The target is an F-box domain-containing protein from Gigasporaceae: MIFQSKSRQKQRRSYFQSLAPETFLQICTYLSPIDLLSLSKVCKQFYNDLSIVESSTTIQKIWQQSRLKFMPYRILGPPKGMNERNYIRLLIEEKCLFCGKKSRTSKTYWDIGVRACLSCFKKRTTTGYQLFCSDPTACKILRFIPYTKAKNGTKTYWKFLIKSKINEYNSLFENDRFEWFCQQSKQVESIECELASRWHEDYINKLK

The starting binder is a nanobody, numbered sequentially along its chain: EVQLVESGGGLVQAGGSLRLSCVASGINIQINYLAWYRQPPGNERDWVATIILIYINYADSVKGRFTVSRDNAKNTLYLQMNSLEPEDTATYYCWDDDNDIWGQGTLVTVSS

The predicted pose of the binder on its target:
């Protein structure tokens, strides 16, 4: 028997990329969050497979299980509106989201779900006192906006959240504003509880 | 250099749908405070929706019908408009608060 002369050789790398979806996902269930992030950067196919998450509960579960297994003191899930991959990036990546620089002053600001250095934080925030002096309408809505407390107890607010809340308020007909305030009050209680839990979890993780 | 370019406007029947795009350059669409505004013919510019990081807010007049999203790989902001009404007829603009830059606008006309 004369064996075939060849050569279907080919691209050996394409075999790895041609794994059945179920096999690829099974491999991913064993990977740490750092490994999953690295894998998603290898090629467009893997990036798409691991990043097309809004419609796939399976991919979300893979990232979630990786977090719970390899980061046992990170029990809280992503904030509302954040998928598991971006949450893991927030927990692991060291750079300020706004300027891209690493800084010893960087911390996670859970009120908007970002890591930011002190410089970018100060540039993008204002105090309640300063805001009251410049925009009296903002005073009506400040209590519905999450804030960061400085060491001296001063409440510091992200300018973007203030502007967004003012736009929402101004878009209402006058007779709808009472109900809106009631809804905002219920929402802010839930937000405050969530933020307290996230700051507590950060504190616990720093002790380890 | 910062630039925003809207597209996707056109004529549509009431009840129909359109998706507007805002392609950005010179900014990181993931982190900037971005918004959709609209200007009905002969009227002032009205706020439609805001997106910043994980926060998305809508004007009451469009809640449930319009959806904002973004594609970070394409640096593009989207506005999906469903159940369109004649009152939605306007020139639609995207806006970047960080740089105070507007796009050129795209006209949406909703016929009865």

All structures and effects on binding described here come from computed models of the complex, not from measurements.

## Design 1: Tyr33Phe

With Tyr33Phe, in the binder's CDR1, predicted binding stays about where it was. Tyr33 lies against the target's Phe160 and Lys163 and hydrogen bonds to the backbone of its Ser164. Phenylalanine keeps the packing but lacks the hydroxyl for that bond, which suggests that the bond adds little. The starting nanobody remains the reference, the design on which the next is built and against which it is judged.

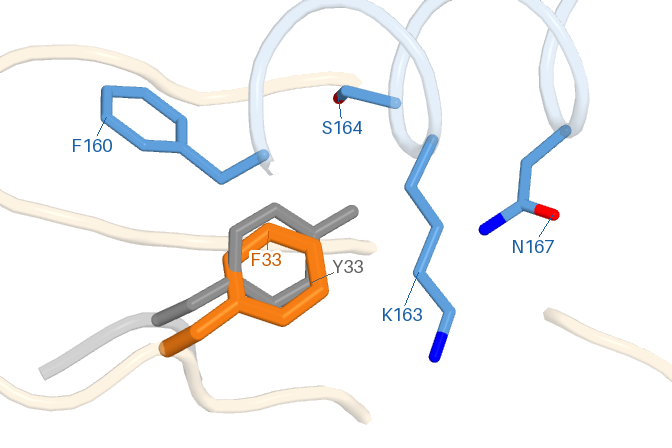
Tyr33Phe beside target Phe160, Lys163 and Ser164, with the old side chain in gray, the new one in orange and target residues in blue. In every panel, a dashed line is a polar contact in that particular model; the discussion ignores those that don't recur across predictions.

## Design 2: Gln30Glu

For the CDR1 variant Gln30Glu, predicted affinity rises relative to the reference. Neither side chain touches the target consistently, and elsewhere the binder's Asp97 stops packing against target Lys163. These contacts do not explain the gain. Glu30 is carried forward.

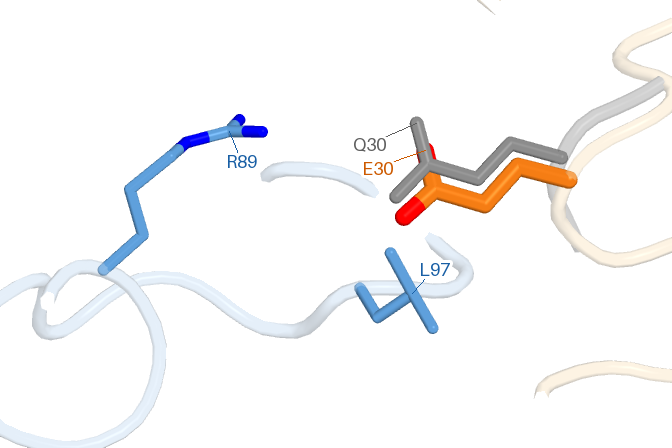
Gln30Glu with the target's Arg89 and Leu97.

## Design 3: Asn57Thr

Modelled binding with Asn57Thr, in CDR2, improves. Both side chains hydrogen bond to target Ser164, while the binder's Leu53 loses its contact with target Ile112. The branched, less flexible threonine may form the same bond at a lower cost in freedom of movement, though the contacts cannot show this. Thr57 joins the reference.

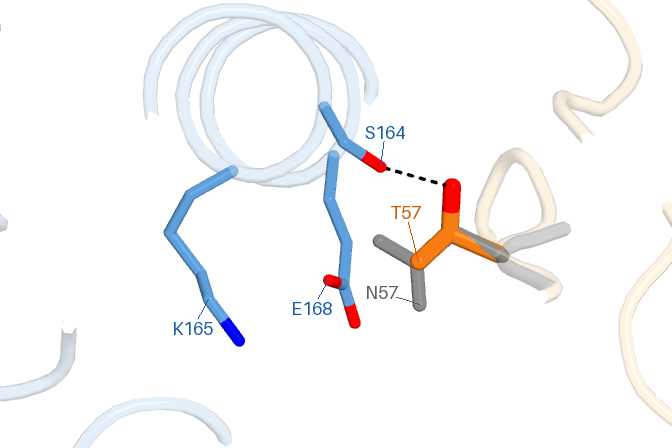
Asn57Thr near target Ser164, Lys165 and Glu168.

## Design 4: Ile54Met

Ile54Met, also in CDR2, makes for an essentially unchanged binder in the prediction. Ile54 rests on Gly81 in a target loop, and the longer methionine reaches the neighboring Met82 as well. That extra reach brings no evident benefit, so the reference keeps Ile54.

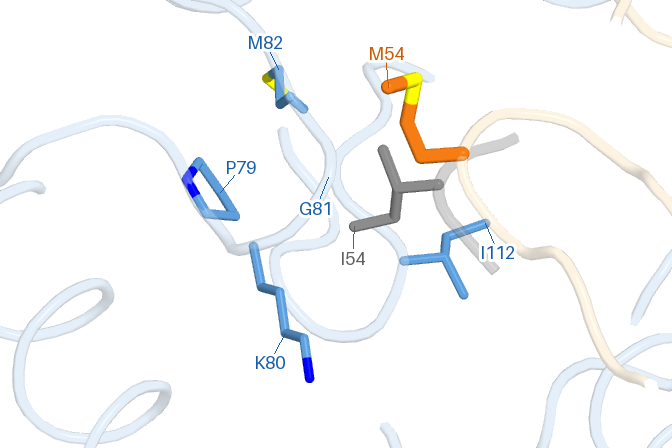
Ile54Met beside the target loop from Pro79 to Met82.

## Design 5: Ile52Val and Leu53Ile

The variant pairing Ile52Val with Leu53Ile in CDR2 is predicted to perform better than the reference. Valine preserves position 52's contact with target Phe160. Ile53 touches the target's Val114 and Phe160, as leucine does, and adds Phe98. Farther off, the binder's Glu30 gains a salt bridge to target Arg89.

A closer fit to the hydrophobic patch and the new charge pair could both help, but neither mutation can be credited alone. Both are kept.

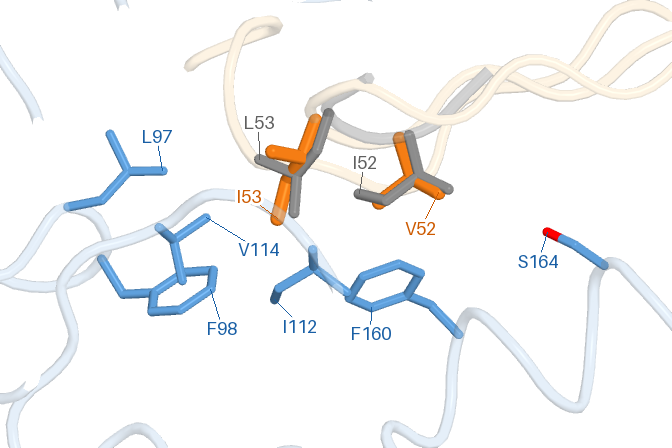
Ile52Val and Leu53Ile among target Phe98, Val114 and Phe160.

## Design 6: Val52Tyr and Asp97Glu

The computed outcome of Val52Tyr together with Asp97Glu, in CDR3, is a loss of binding strength. Tyrosine touches target Phe98 in addition to Phe160, and Glu97 retains the aspartate's salt bridge to target Lys163. The binder's Ile53 trades target Phe160 for Leu97, while its Tyr55 picks up Phe160. Nothing here clearly explains the loss or assigns it to one mutation. The reference stands.

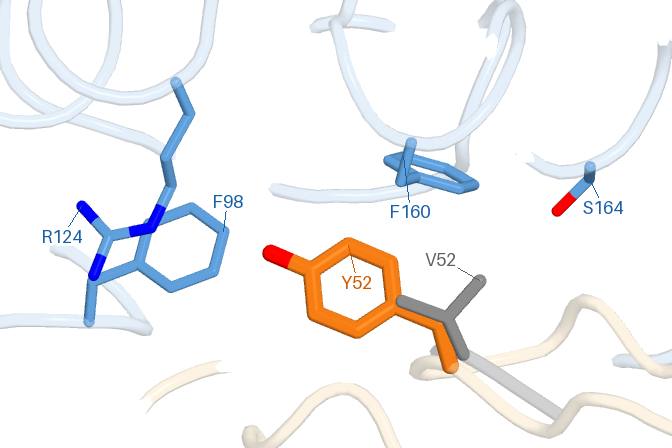
Val52Tyr with target Phe98, Arg124, Phe160 and Ser164.

## Design 7: Val52Tyr and Tyr55Thr

When Val52Tyr is combined with Tyr55Thr, also in CDR2, predicted binding goes up. Tyr52 meets target Phe160, as valine does, while the binder's Ile53 loses that contact. Tyr55 packs against target Asp111, Ile112 and Leu161 and hydrogen bonds to the Asp111 backbone, whereas threonine keeps only Leu161.

The lost contacts do not account for a gain. One possibility is that a smaller residue at 55 helps the loop accommodate a ring at 52. This pair becomes the reference.

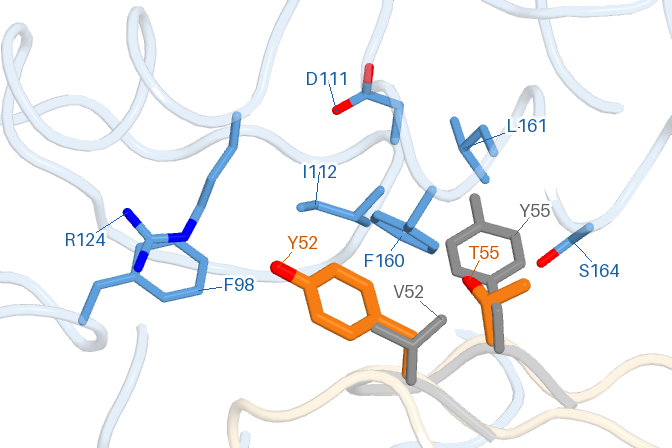
Val52Tyr and Tyr55Thr with target Asp111, Ile112, Phe160 and Leu161.

## Design 8: Tyr33Gln and Thr50Met

With Tyr33Gln in CDR1 and Thr50Met in CDR2, modelled affinity rises above that of the reference. Gln33 stays against target Phe160 but gives up tyrosine's contact with Lys163 and its hydrogen bonds to Ser164. Thr50 only grazes target Ser164 and Asn167, whereas methionine lies along both, as well as Phe160 and Lys163. The binder's Tyr52 and Ile53 also gain contact with target Ile112, and Ile53 with Gly113.

The long, flexible methionine plausibly takes over surface that the ring at 33 leaves, so the mutations may work together. Both are carried forward.

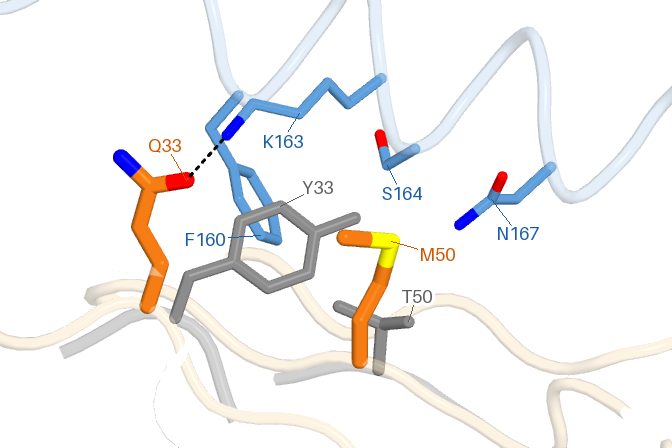
Tyr33Gln and Thr50Met beside target Phe160, Lys163, Ser164 and Asn167.

## Design 9: Tyr52Arg and Ile54Val

Predicted binding with Tyr52Arg and Ile54Val worsens sharply. In the current reference, Tyr52 sits against target Phe98, Ile112 and Phe160 and hydrogen bonds to Arg124. Arginine keeps only Ile112 and Phe160. Ile54 now spans target Pro79, Gly81, Met82, Ile112 and Gly113, of which the shorter valine reaches just Met82.

The binder's Met50, Ile53 and Thr57 lose some packing too, suggesting a looser fit across CDR2 to which either mutation could contribute. Neither is kept.

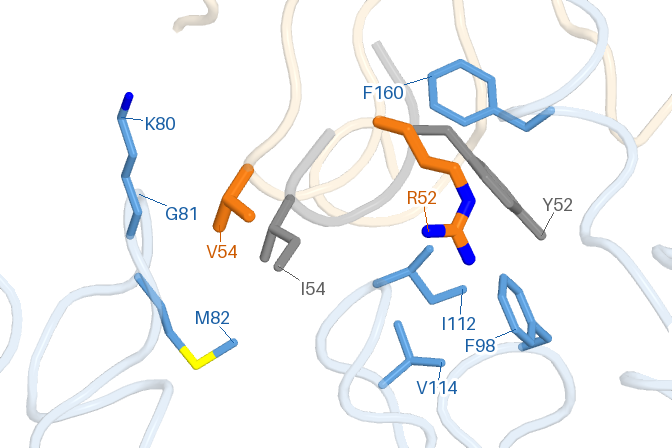
Tyr52Arg and Ile54Val with target Gly81, Met82, Phe98, Ile112 and Phe160.

## Design 10: Tyr52Ser

Tyr52Ser is predicted to make for a much worse binder. Of tyrosine's target partners, serine retains only Phe160, and the binder's Met50 comes away from target Phe160, Lys163 and Asn167. A hydroxyl on a short side chain seems to be no substitute for the ring, which may both fill the site and steady Met50. Tyr52 stays.

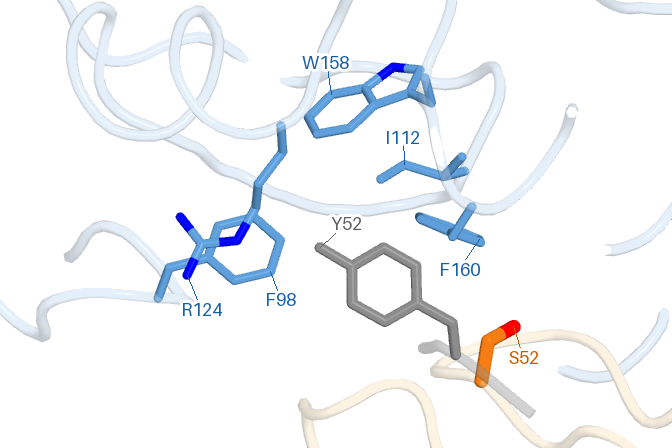
Tyr52Ser among target Phe98, Ile112, Arg124 and Phe160.

## Design 11: Tyr52Val

The Tyr52Val variant performs worse than the reference in the model. Valine touches target Phe160 but misses Phe98, Ile112 and Arg124. The binder's Met50, Ile53 and Ile54 all shed some packing, although Thr57 gains a hydrogen bond to target Ser164.

This reversal isolates position 52 and supports keeping tyrosine in this background. The loss is milder than with serine, perhaps because valine offers more nonpolar surface.

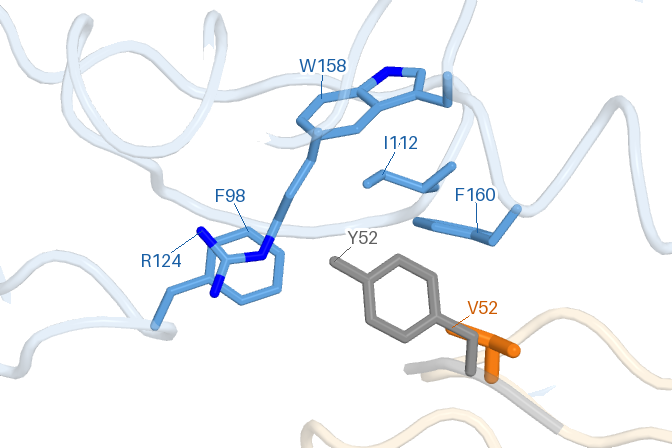
Tyr52Val with target Phe98, Ile112, Arg124 and Phe160.

## Design 12: Tyr52Phe and Thr55Asn

The expected outcome of Tyr52Phe with Thr55Asn is no real change in binding. Phenylalanine loses the hydrogen bond to target Arg124 but keeps Phe98, Ile112 and Phe160 and adds Trp158. Asn55 touches target Phe160 and Leu161, as threonine does in the reference. The binder's Ile53 leaves target Gly113, and its Thr57 exchanges packing for a hydrogen bond at target Ser164.

The ring at 52 appears to matter more than its hydroxyl. The reference is unchanged.

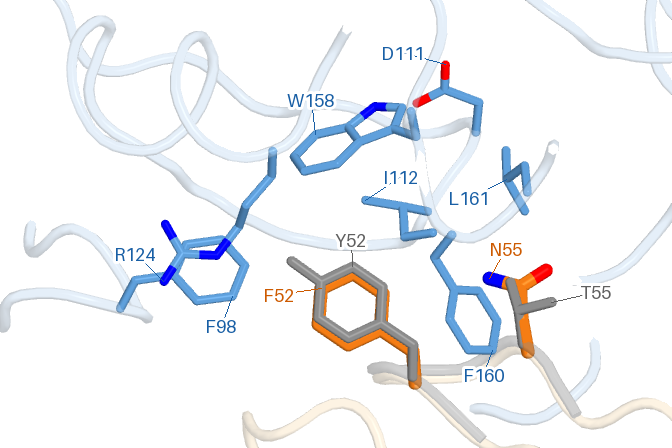
Tyr52Phe and Thr55Asn with target Phe98, Arg124, Trp158, Phe160 and Leu161.

## Design 13: Tyr52Arg

With Tyr52Arg alone, computed binding goes down steeply. Arginine packs only against target Phe160 and brings its positive charge close to target Arg124. The binder's Met50 loses target Asn167, and its Ile53 trades target Phe98 and Ile112 for Leu97.

Lost aromatic packing and charge repulsion are likely causes. Arginine could therefore account for the drop in design 9 even without Ile54Val. Tyr52 is retained.

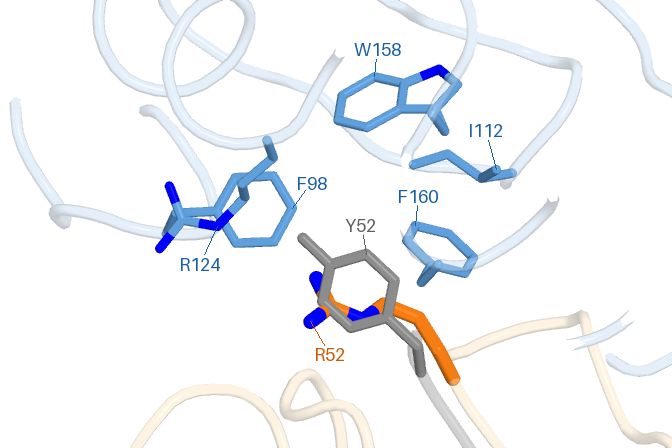
Tyr52Arg beside target Phe98, Ile112, Arg124 and Phe160.

## Design 14: Tyr52Phe and Ile54Glu

Predicted binding with Tyr52Phe and Ile54Glu holds roughly level. Phe52 again keeps the ring contacts and adds target Trp158 while losing the bond to Arg124. Of isoleucine's target partners, Glu54 retains only Met82, but it hydrogen bonds to target Asn86. The binder's Ile53 and Thr55 lose some packing.

Position 54 seems tolerant, possibly because a polar bond can offset lost nonpolar contact there. Neither mutation is adopted.

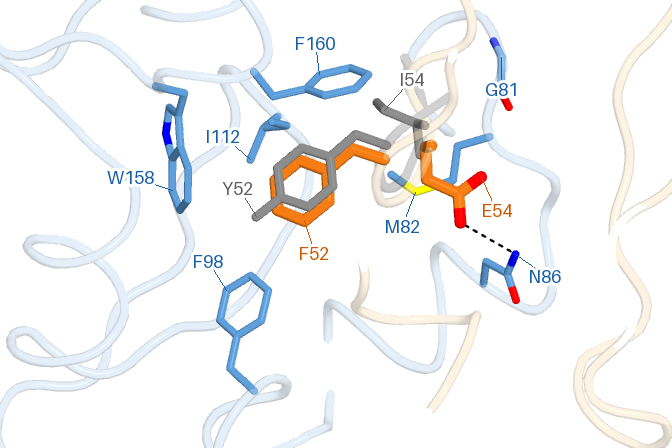
Tyr52Phe and Ile54Glu with target Met82, Asn86, Phe98, Trp158 and Phe160.

## Design 15: Tyr52Val and Ile53Leu

Modelled binding with Tyr52Val and Ile53Leu worsens. Valine once more reaches only target Phe160. Leu53 keeps target Phe98, Ile112 and Val114 and swaps Gly113 for Phe160. The binder's Met50 and Ile54 lose some packing, while Thr57 gains a hydrogen bond to target Ser164.

The result resembles Tyr52Val alone, so leucine apparently cannot make up for the missing ring. The reference stands.

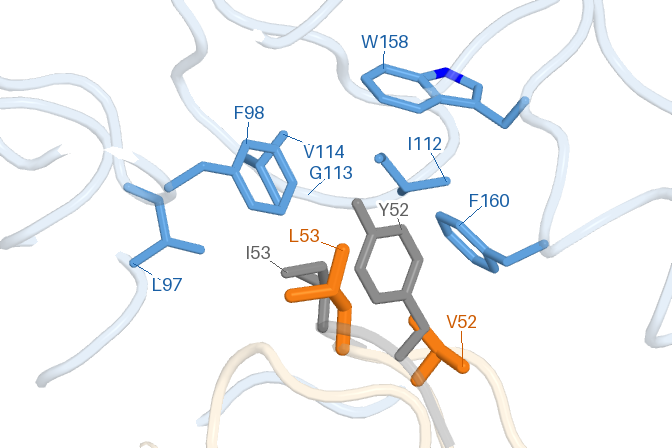
Tyr52Val and Ile53Leu among target Phe98, Ile112, Gly113, Val114 and Phe160.

## What the predictions favor

The best overall is design 8, whose complex is modelled with confidence and which is predicted to bind far better than the starting nanobody. It carries Gln30Glu, Tyr33Gln, Thr50Met, Ile52Tyr, Leu53Ile, Tyr55Thr and Asn57Thr.

Its sequence is: EVQLVESGGGLVQAGGSLRLSCVASGINIEINQLAWYRQPPGNERDWVAMIYIITITYADSVKGRFTVSRDNAKNTLYLQMNSLEPEDTATYYCWDDDNDIWGQGTLVTVSS

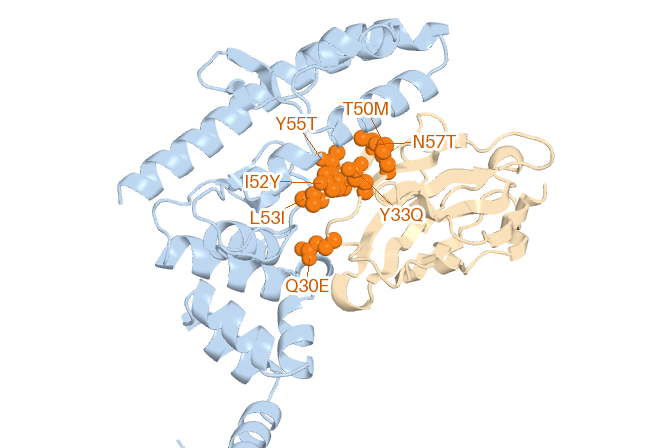
The whole final complex, with the target in pale blue, the binder in pale orange and the side chains that differ from the start as orange spheres.

The predictions favor a CDR2 that covers the target's hydrophobic surface around Phe98, Ile112, Val114 and Phe160. The clearest preference in the final background is an aromatic ring at binder position 52, either tyrosine or, judging from paired mutations, phenylalanine. Around it, the models favor a long nonpolar Met50 together with Gln33, a branched hydrophobic Ile53 and a compact polar residue at 55, although each was tested only in combination. Threonine is preferred to asparagine at 57, while 54 accepts isoleucine, methionine or, alongside Phe52, glutamate.

Beyond CDR2, the binder's Ile31 rests on target Leu97 and Phe98, and its framework Trp47 lies along target Asn167, Glu168 and Ser171. Binder residues Glu30, Lys63 and Asp97 form salt bridges with target Arg89, Glu168 and Lys163, respectively. Of these outer positions, only 30 was mutated on its own, and there the acidic side chain is favored.

The choices to avoid at position 52 are arginine, which faces a like charge on the target, the small polar serine and, less severely, valine. Combining Tyr52 with Tyr55 and Glu97 is also disfavored, so the predicted benefit of the ring depends on the residues that accompany it.